A nanobody against an anti-sigma factor antagonist from Anaerolineae

The target, an anti-sigma factor antagonist from Anaerolineae, possibly a single domain of it: MTANKLEVTVHYQPNAAVFDLSGELTALAGEALQAAYGAAENQNPEVIFLNFASVDYINSTGIAAIISLLARARQANRSLMAYGLRPFYAELFEVAGLANYMPILSAEADLLEPA

The starting nanobody, numbered sequentially along the chain: QVQLVESGGGLVQAGDSLRLSCAASGRTPYRLVMAWFRQAPGKEREFVAAILTLFDSTYYADSVRGRFTISKDNAKNTVNLRMNSLKSEDTAIYYCAAALPRARISVGNEADYDYWGQGTQVTVSS

Every structure and binding outcome here was predicted by computation, and none was measured in an experiment.

1. We began with Tyr30 to Arg, in the binder's CDR1, and the prediction was that affinity would fall steeply. The tyrosine had made a hydrogen bond to the target's Gln13 and lain against Gln13, Ala16, Val47 and Phe49. With arginine, the binder could no longer be placed reliably, so there were no new contacts to inspect. A flat ring tipped with a hydroxyl suits a greasy patch with a polar rim, and a flexible, charged chain was probably a poor substitute. The starting sequence remained the working design.

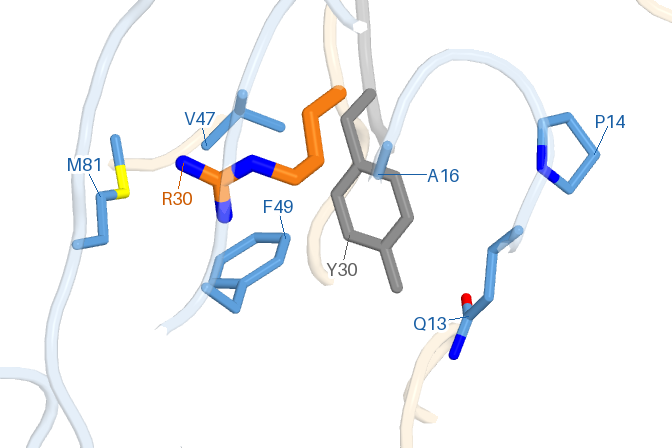
Tyr30 to Arg, with the variant laid onto the earlier pose near target Gln13, Ala16, Val47 and Phe49; in the close-ups the old side chain is gray, the new one orange and the target's residues blue. Dashes in these pictures mark polar contacts in a single prediction; the text counts only contacts that most of the models share.

2. Next came Ala103 to Pro, in CDR3, and this variant was predicted to bind tighter than the working design. The alanine's backbone had hydrogen-bonded to target Ser106, and the proline held that residue backbone to backbone. The binder also settled into a new position. Its Leu52 moved from target Leu112 to Ala109, and its Arg104 formed a salt bridge with target Asp110, while its Phe55 and Ser57 let go of target Glu108. Proline restricts the backbone, so it may have steadied the loop in a shape that suited this stretch of the target. The swap was carried forward.

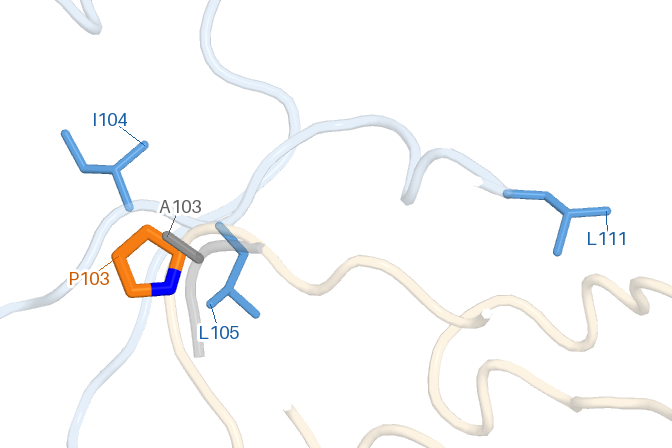
Ala103 to Pro, shown with target Ile104, Leu105 and Leu111.

3. Introducing Asp112 to Glu, further along CDR3, increased the predicted affinity. Neither acid kept up any contact with the target. The differences lay elsewhere: the binder's Phe55 now rested against target Ser106, and its Ile105 made a backbone-to-backbone hydrogen bond with target Asp110. The swap kept the charge and added one methylene, so the effect was presumably indirect, perhaps through the way the loop sat. Glu112 joined Pro103 in the working design.

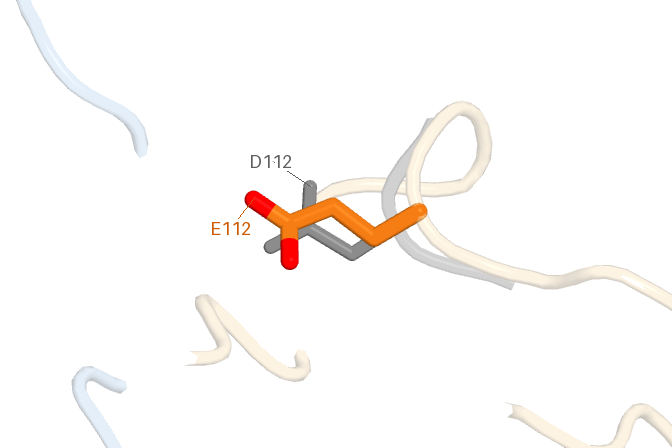
Asp112 to Glu, with no target residue near enough to be drawn.

4. With Tyr59 to Asn, in CDR2, predicted binding was essentially preserved. The tyrosine had leaned on target Ala109 and hydrogen-bonded to its backbone, whereas the asparagine bonded to the backbone of target Leu112 as the binder shifted. The binder's Leu52 traded Ala109 for Leu111 and Leu112, its Phe55 traded Ser106 for Glu108, and its framework Phe47 came away from Leu111. This loop of the target seemed to offer alternative footholds of similar worth. With nothing gained overall, Tyr59 stayed.

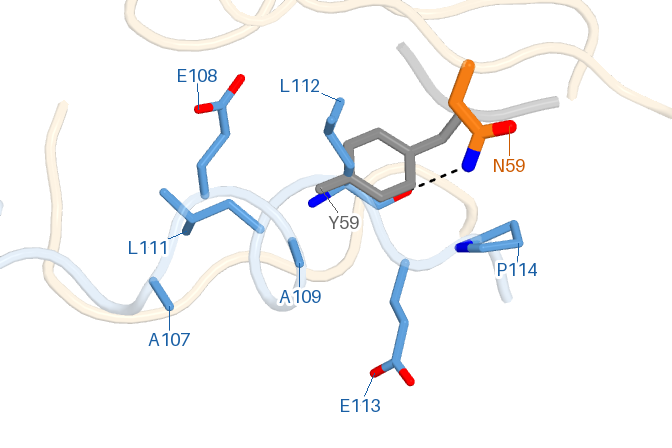
Tyr59 to Asn, beside the target stretch from Ala107 to Pro114, including Ala109 and Leu112.

5. Were the binder to carry Phe55 to Asn, also in CDR2, its affinity was expected to drop sharply. The phenyl ring had lain against target Tyr83, Ser106 and Ala107, but the asparagine found no lasting partner. The binder moved, losing Leu52's contact with target Ala109, Tyr59's hydrogen bond to the same residue, and Ile105's backbone bond to target Asp110. A small polar amide probably could not replace the broad nonpolar face that had covered Tyr83. The working design kept its phenylalanine.

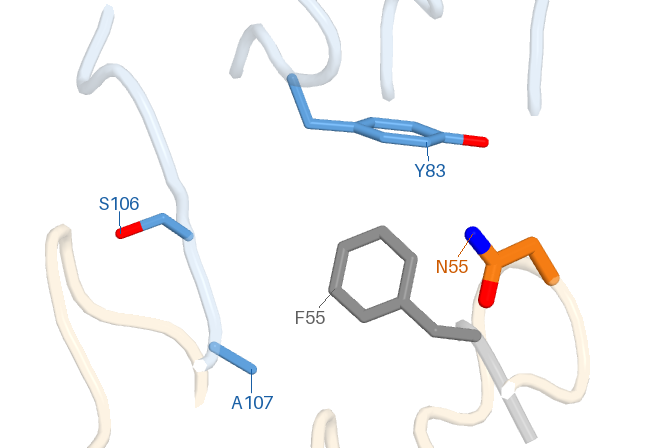
Phe55 to Asn, with target Tyr83, Ser106 and Ala107.

6. So how did Pro101 to Leu, in CDR3, compare with the working design? It was predicted to bind far more weakly. The proline had sat against target Met81, while the leucine, in an altered pose, met target Leu105 instead. The binder's Tyr30 lost its hydrogen bond to Gln13, its Leu52 left Ala109, and its Phe55 left Ala107. Both side chains are nonpolar, so what mattered was more likely proline's compact ring or its hold on the backbone. The swap was dropped.

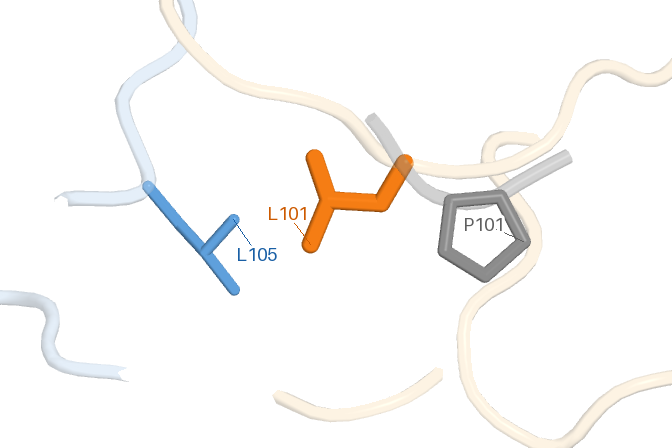
Pro101 to Leu, with the old binder laid onto the new pose beside target Leu105.

7. Changing Ser57 to Asn, in CDR2, left the predicted affinity about where it was. The serine had only brushed target Ala107, and the longer asparagine reached that residue's backbone with a hydrogen bond. Why did a new bond bring no clear benefit? One likely reason is that polar groups give up bonds to water in order to pair with each other, which can leave little net gain. Ser57 was retained.

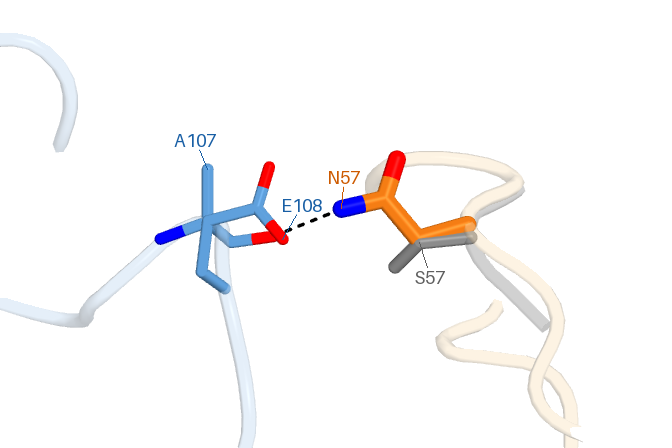
Ser57 to Asn, next to target Ala107 and Glu108.

8. For the Thr53 to His mutant, in CDR2, modelled binding was greatly diminished. In the working design the threonine merely grazed target Gln13, and the histidine did the same, so the contacts did not explain the loss. Threonine's small, branched side chain may have helped shape the loop that presented the binder's Leu54 and Phe55, though that was only a conjecture. The working design was unchanged.

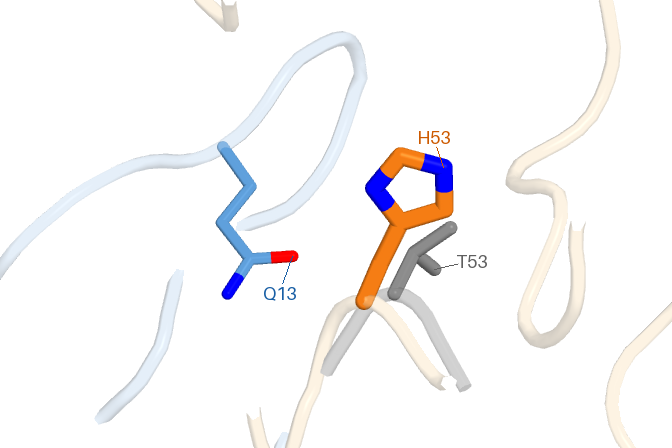
Thr53 to His, near target Gln13.

9. Should the binder take Leu52 to Phe, in CDR2, the prediction was that its affinity would hold roughly steady. The leucine had nestled against target Ala109, whereas the phenylalanine only skimmed target Ser106 and Glu108. The binder also lost the hydrogen bonds from Tyr59 to the backbone of Ala109 and from Ile105 to the backbone of Asp110. That these could go at no clear cost suggested that they were not what chiefly held the complex together. We continued with Leu52.

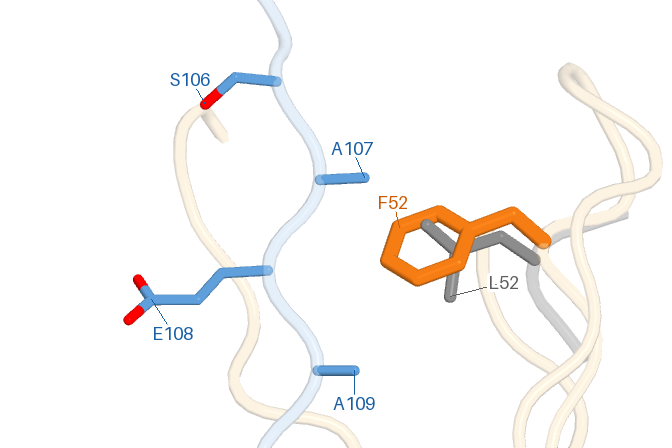
Leu52 to Phe, alongside target Ser106, Ala107, Glu108 and Ala109.

10. Set against the working design, the Pro29 to Tyr variant, in CDR1, was a much weaker predicted binder. The proline had made only glancing contact with target Glu46, and the tyrosine pressed against it properly. But the binder shifted, and over in CDR2 its Leu52 parted from target Ala109 and its Phe55 from target Ser106 and Ala107. The added bulk, or the loss of a stiff residue just before Tyr30, may have changed how the whole binder was seated. Pro29 stayed.

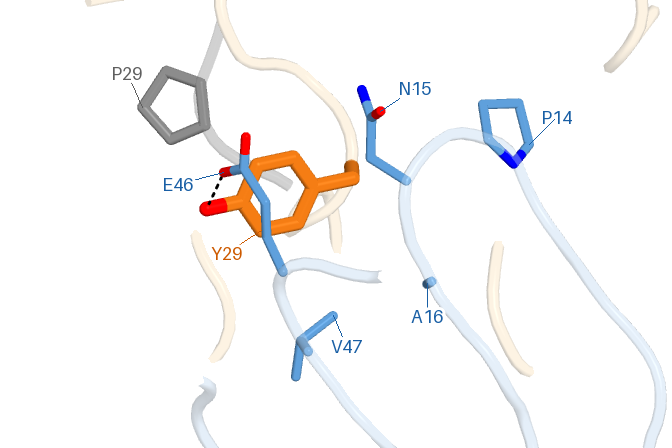
Pro29 to Tyr, with the old binder laid onto the new pose near target Pro14, Asn15, Ala16, Glu46 and Val47.

11. Introducing Thr53 to Asp, back in CDR2, decreased the predicted affinity, though less severely than histidine had. Like the threonine, the aspartate scarcely reached target Gln13. The binder's Leu54 picked up target Val18 and its Phe55 picked up target Leu105, but its Leu52 and Tyr59 lost their contact and hydrogen bond, respectively, with Ala109, and its Ile105 lost the bond to Asp110. Those same losses had been tolerated in round 9, so they were hardly a full explanation. Since a ring and a small acid had both done worse, a role for threonine in shaping the loop seemed plausible, and it was kept.

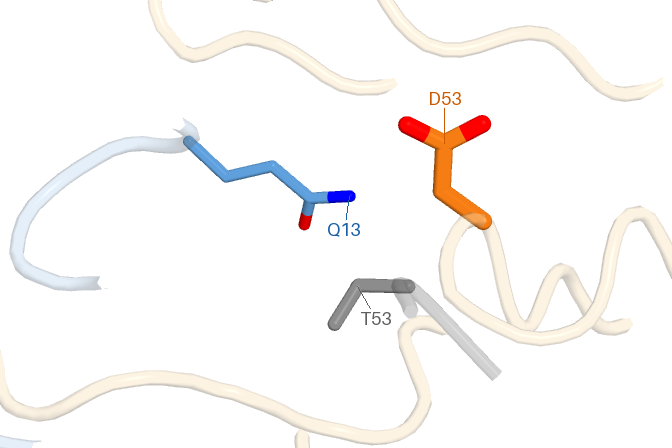
Thr53 to Asp, near target Gln13.

12. With Arg102 to Glu, in CDR3, computed binding was more or less preserved. The arginine had been at the fringe of target Leu105, and so was the glutamate. A full reversal of charge made little difference, which suggested that this side chain faced mostly toward solvent, even though its neighbors Pro101 and Pro103 both engaged the target. Arg102 remained in the working design.

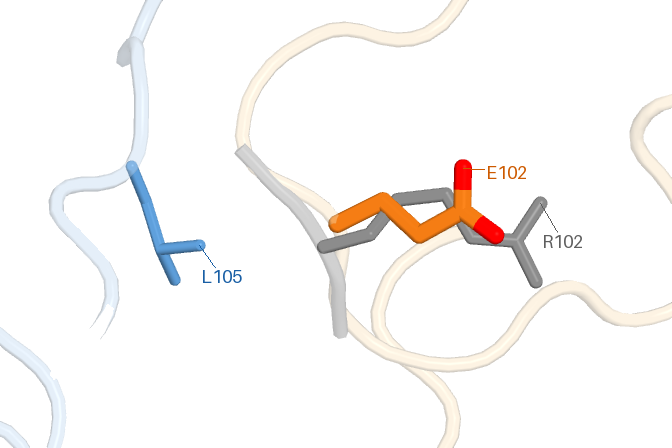
Arg102 to Glu, beside target Leu105.

13. If the binder carried Pro101 to Ile, in CDR3, its affinity was predicted to fall a long way. The isoleucine kept the proline's contact with target Met81 and even added target Phe49. Yet the binder's Pro103 and Ile105 lost their backbone bonds to target Ser106 and Asp110, and its Phe55 came off Ser106. Leucine and isoleucine had now both fared badly here, one leaving Met81 and one keeping it. The likeliest reading was that proline set the course of CDR3 in a way that larger, open-chain residues could not. The swap was not adopted.

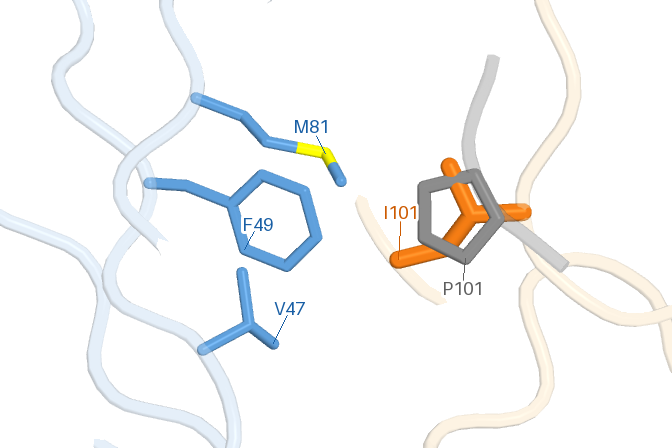
Pro101 to Ile, with target Val47, Phe49 and Met81.

14. And Leu54 to Ile, in CDR2, versus the working design? The variant was predicted to bind much less tightly. Both isomers lay against target Phe49 and Tyr83, so the immediate partners gave no explanation. Farther off, the binder's Phe47 lost target Leu111, its Leu52 lost Ala109, and its Tyr59 lost the hydrogen bond to that alanine. Isoleucine branches closer to the backbone than leucine does, and that may have been enough to spoil a close fit against the aromatic rings. Leu54 was retained.

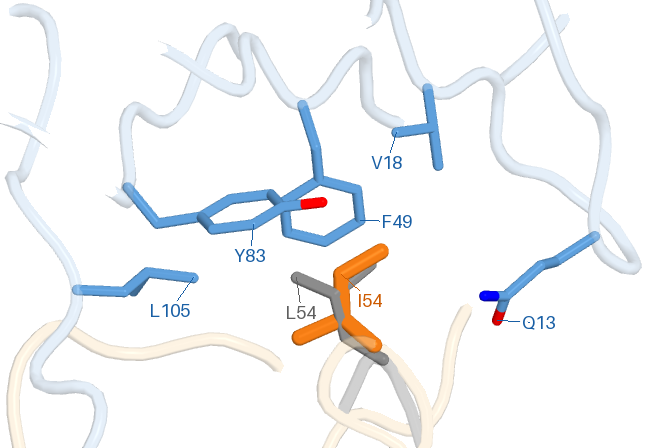
Leu54 to Ile, among target Gln13, Val18, Phe49, Tyr83 and Leu105.

15. Putting Ser106 to Lys into the binder's CDR3 lowered its predicted affinity. The serine had hydrogen-bonded to the backbone of target Leu112, while the lysine came only faintly into contact with target Asp110 and formed no salt bridge. The binder's Pro103 lost its backbone bond to the target's own Ser106, its Ile105 lost the one to Asp110, and its Phe47 left Leu111. Nearby acids might make lysine look attractive, but a short polar side chain apparently suited this close approach of the two backbones better. The serine stayed.

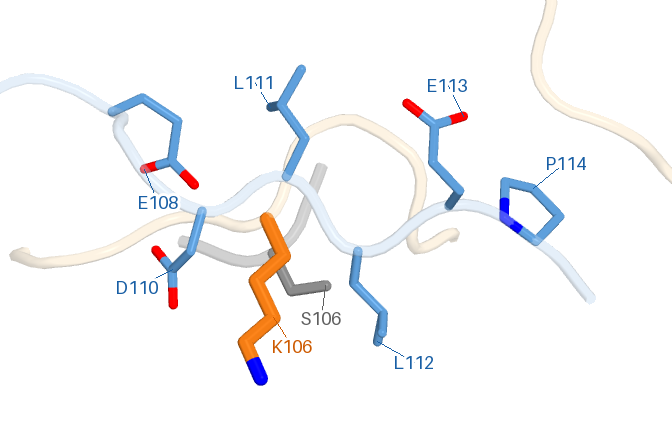
Binder Ser106 to Lys, with target Glu108, Asp110, Leu111, Leu112, Glu113 and Pro114.

16. For the Leu54 to Asn mutant, in CDR2, predicted binding was severely diminished. Where the leucine had fitted against target Phe49 and Tyr83, the asparagine variant yielded no trustworthy placement at all. Asparagine branches at the same point as leucine but is polar, while isoleucine had kept the greasiness and changed the shape. Taken together, the two results suggested that this site needed both properties. The working design again kept Leu54.

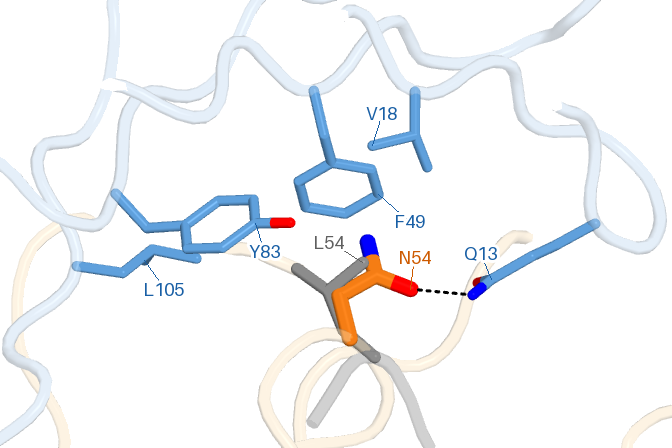
Leu54 to Asn, shown with target Gln13, Val18, Phe49, Tyr83 and Leu105.

17. Should the binder bear Phe55 to Gly, in CDR2, its affinity was expected to fall heavily. Without a side chain, the position lost its hold on target Tyr83, Ser106 and Ala107 and found nothing in their place. The binder shifted, bringing its Leu32 against target Leu105, but its Phe47 left Leu111, its Leu52 left Ala109, and its Tyr59 no longer bonded to that alanine. Glycine and asparagine had both removed the ring and both done far worse, which pointed to the ring itself as an anchor. This swap was set aside.

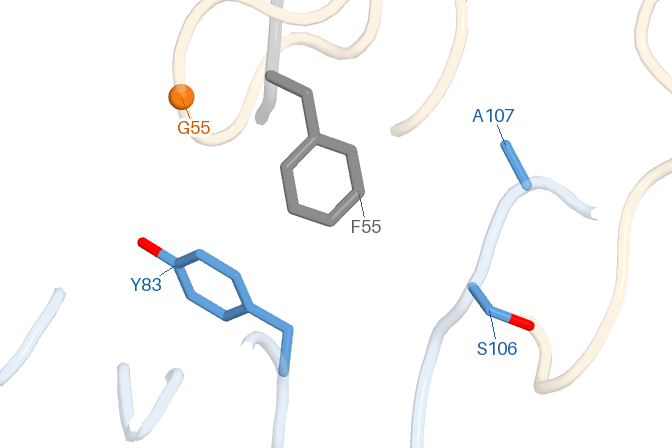
Phe55 to Gly, with target Tyr83, Ser106 and Ala107.

The best design overall was therefore the one from round 3, carrying Ala103 to Pro and Asp112 to Glu. It was predicted to bind far better than the starting nanobody, and its interface was modelled with confidence.

Its sequence: QVQLVESGGGLVQAGDSLRLSCAASGRTPYRLVMAWFRQAPGKEREFVAAILTLFDSTYYADSVRGRFTISKDNAKNTVNLRMNSLKSEDTAIYYCAAALPRPRISVGNEAEYDYWGQGTQVTVSS

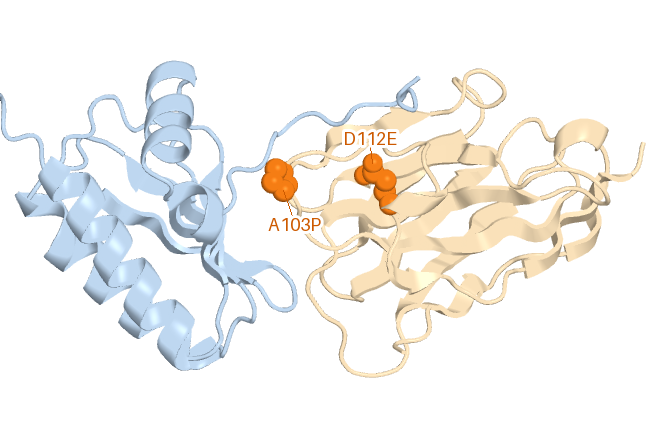
The whole final complex, with the target in pale blue, the binder in pale orange and the side chains that differ from the start as orange spheres.

What, then, did this target want from a binder? The predictions favored nonpolar side chains of the right shape over its strand residues. The binder's Tyr30 covered target Ala16, Val47 and Phe49 while offering a hydrogen bond to Gln13. Its Leu54 fitted against Phe49 and Tyr83, and its Phe55 laid a ring against Tyr83, Ser106 and Ala107. Charge at position 30, polarity or altered branching at 54, and loss of the ring at 55 were all changes to avoid.

The predictions also favored residues that probably shaped the binder's loops: proline at 29, at 101 against target Met81, and at 103, along with threonine at 53 and, indirectly, glutamate at 112. CDR3 followed the target's C-terminal loop, with backbone bonds from Pro103 to target Ser106 and from Ile105 and Val107 to target Asp110. The binder's Arg104 added a salt bridge to Asp110, though it was never varied, and at binder position 106 the short serine that bonded to target Leu112 was preferred to lysine.

Binder positions 52, 57, 59 and 102 each accepted the one swap tried, with no clear predicted gain. Above all, the predictions argued against giving up Pro29 or Pro101 for a larger side chain, since the extra local contact came with losses elsewhere in the interface.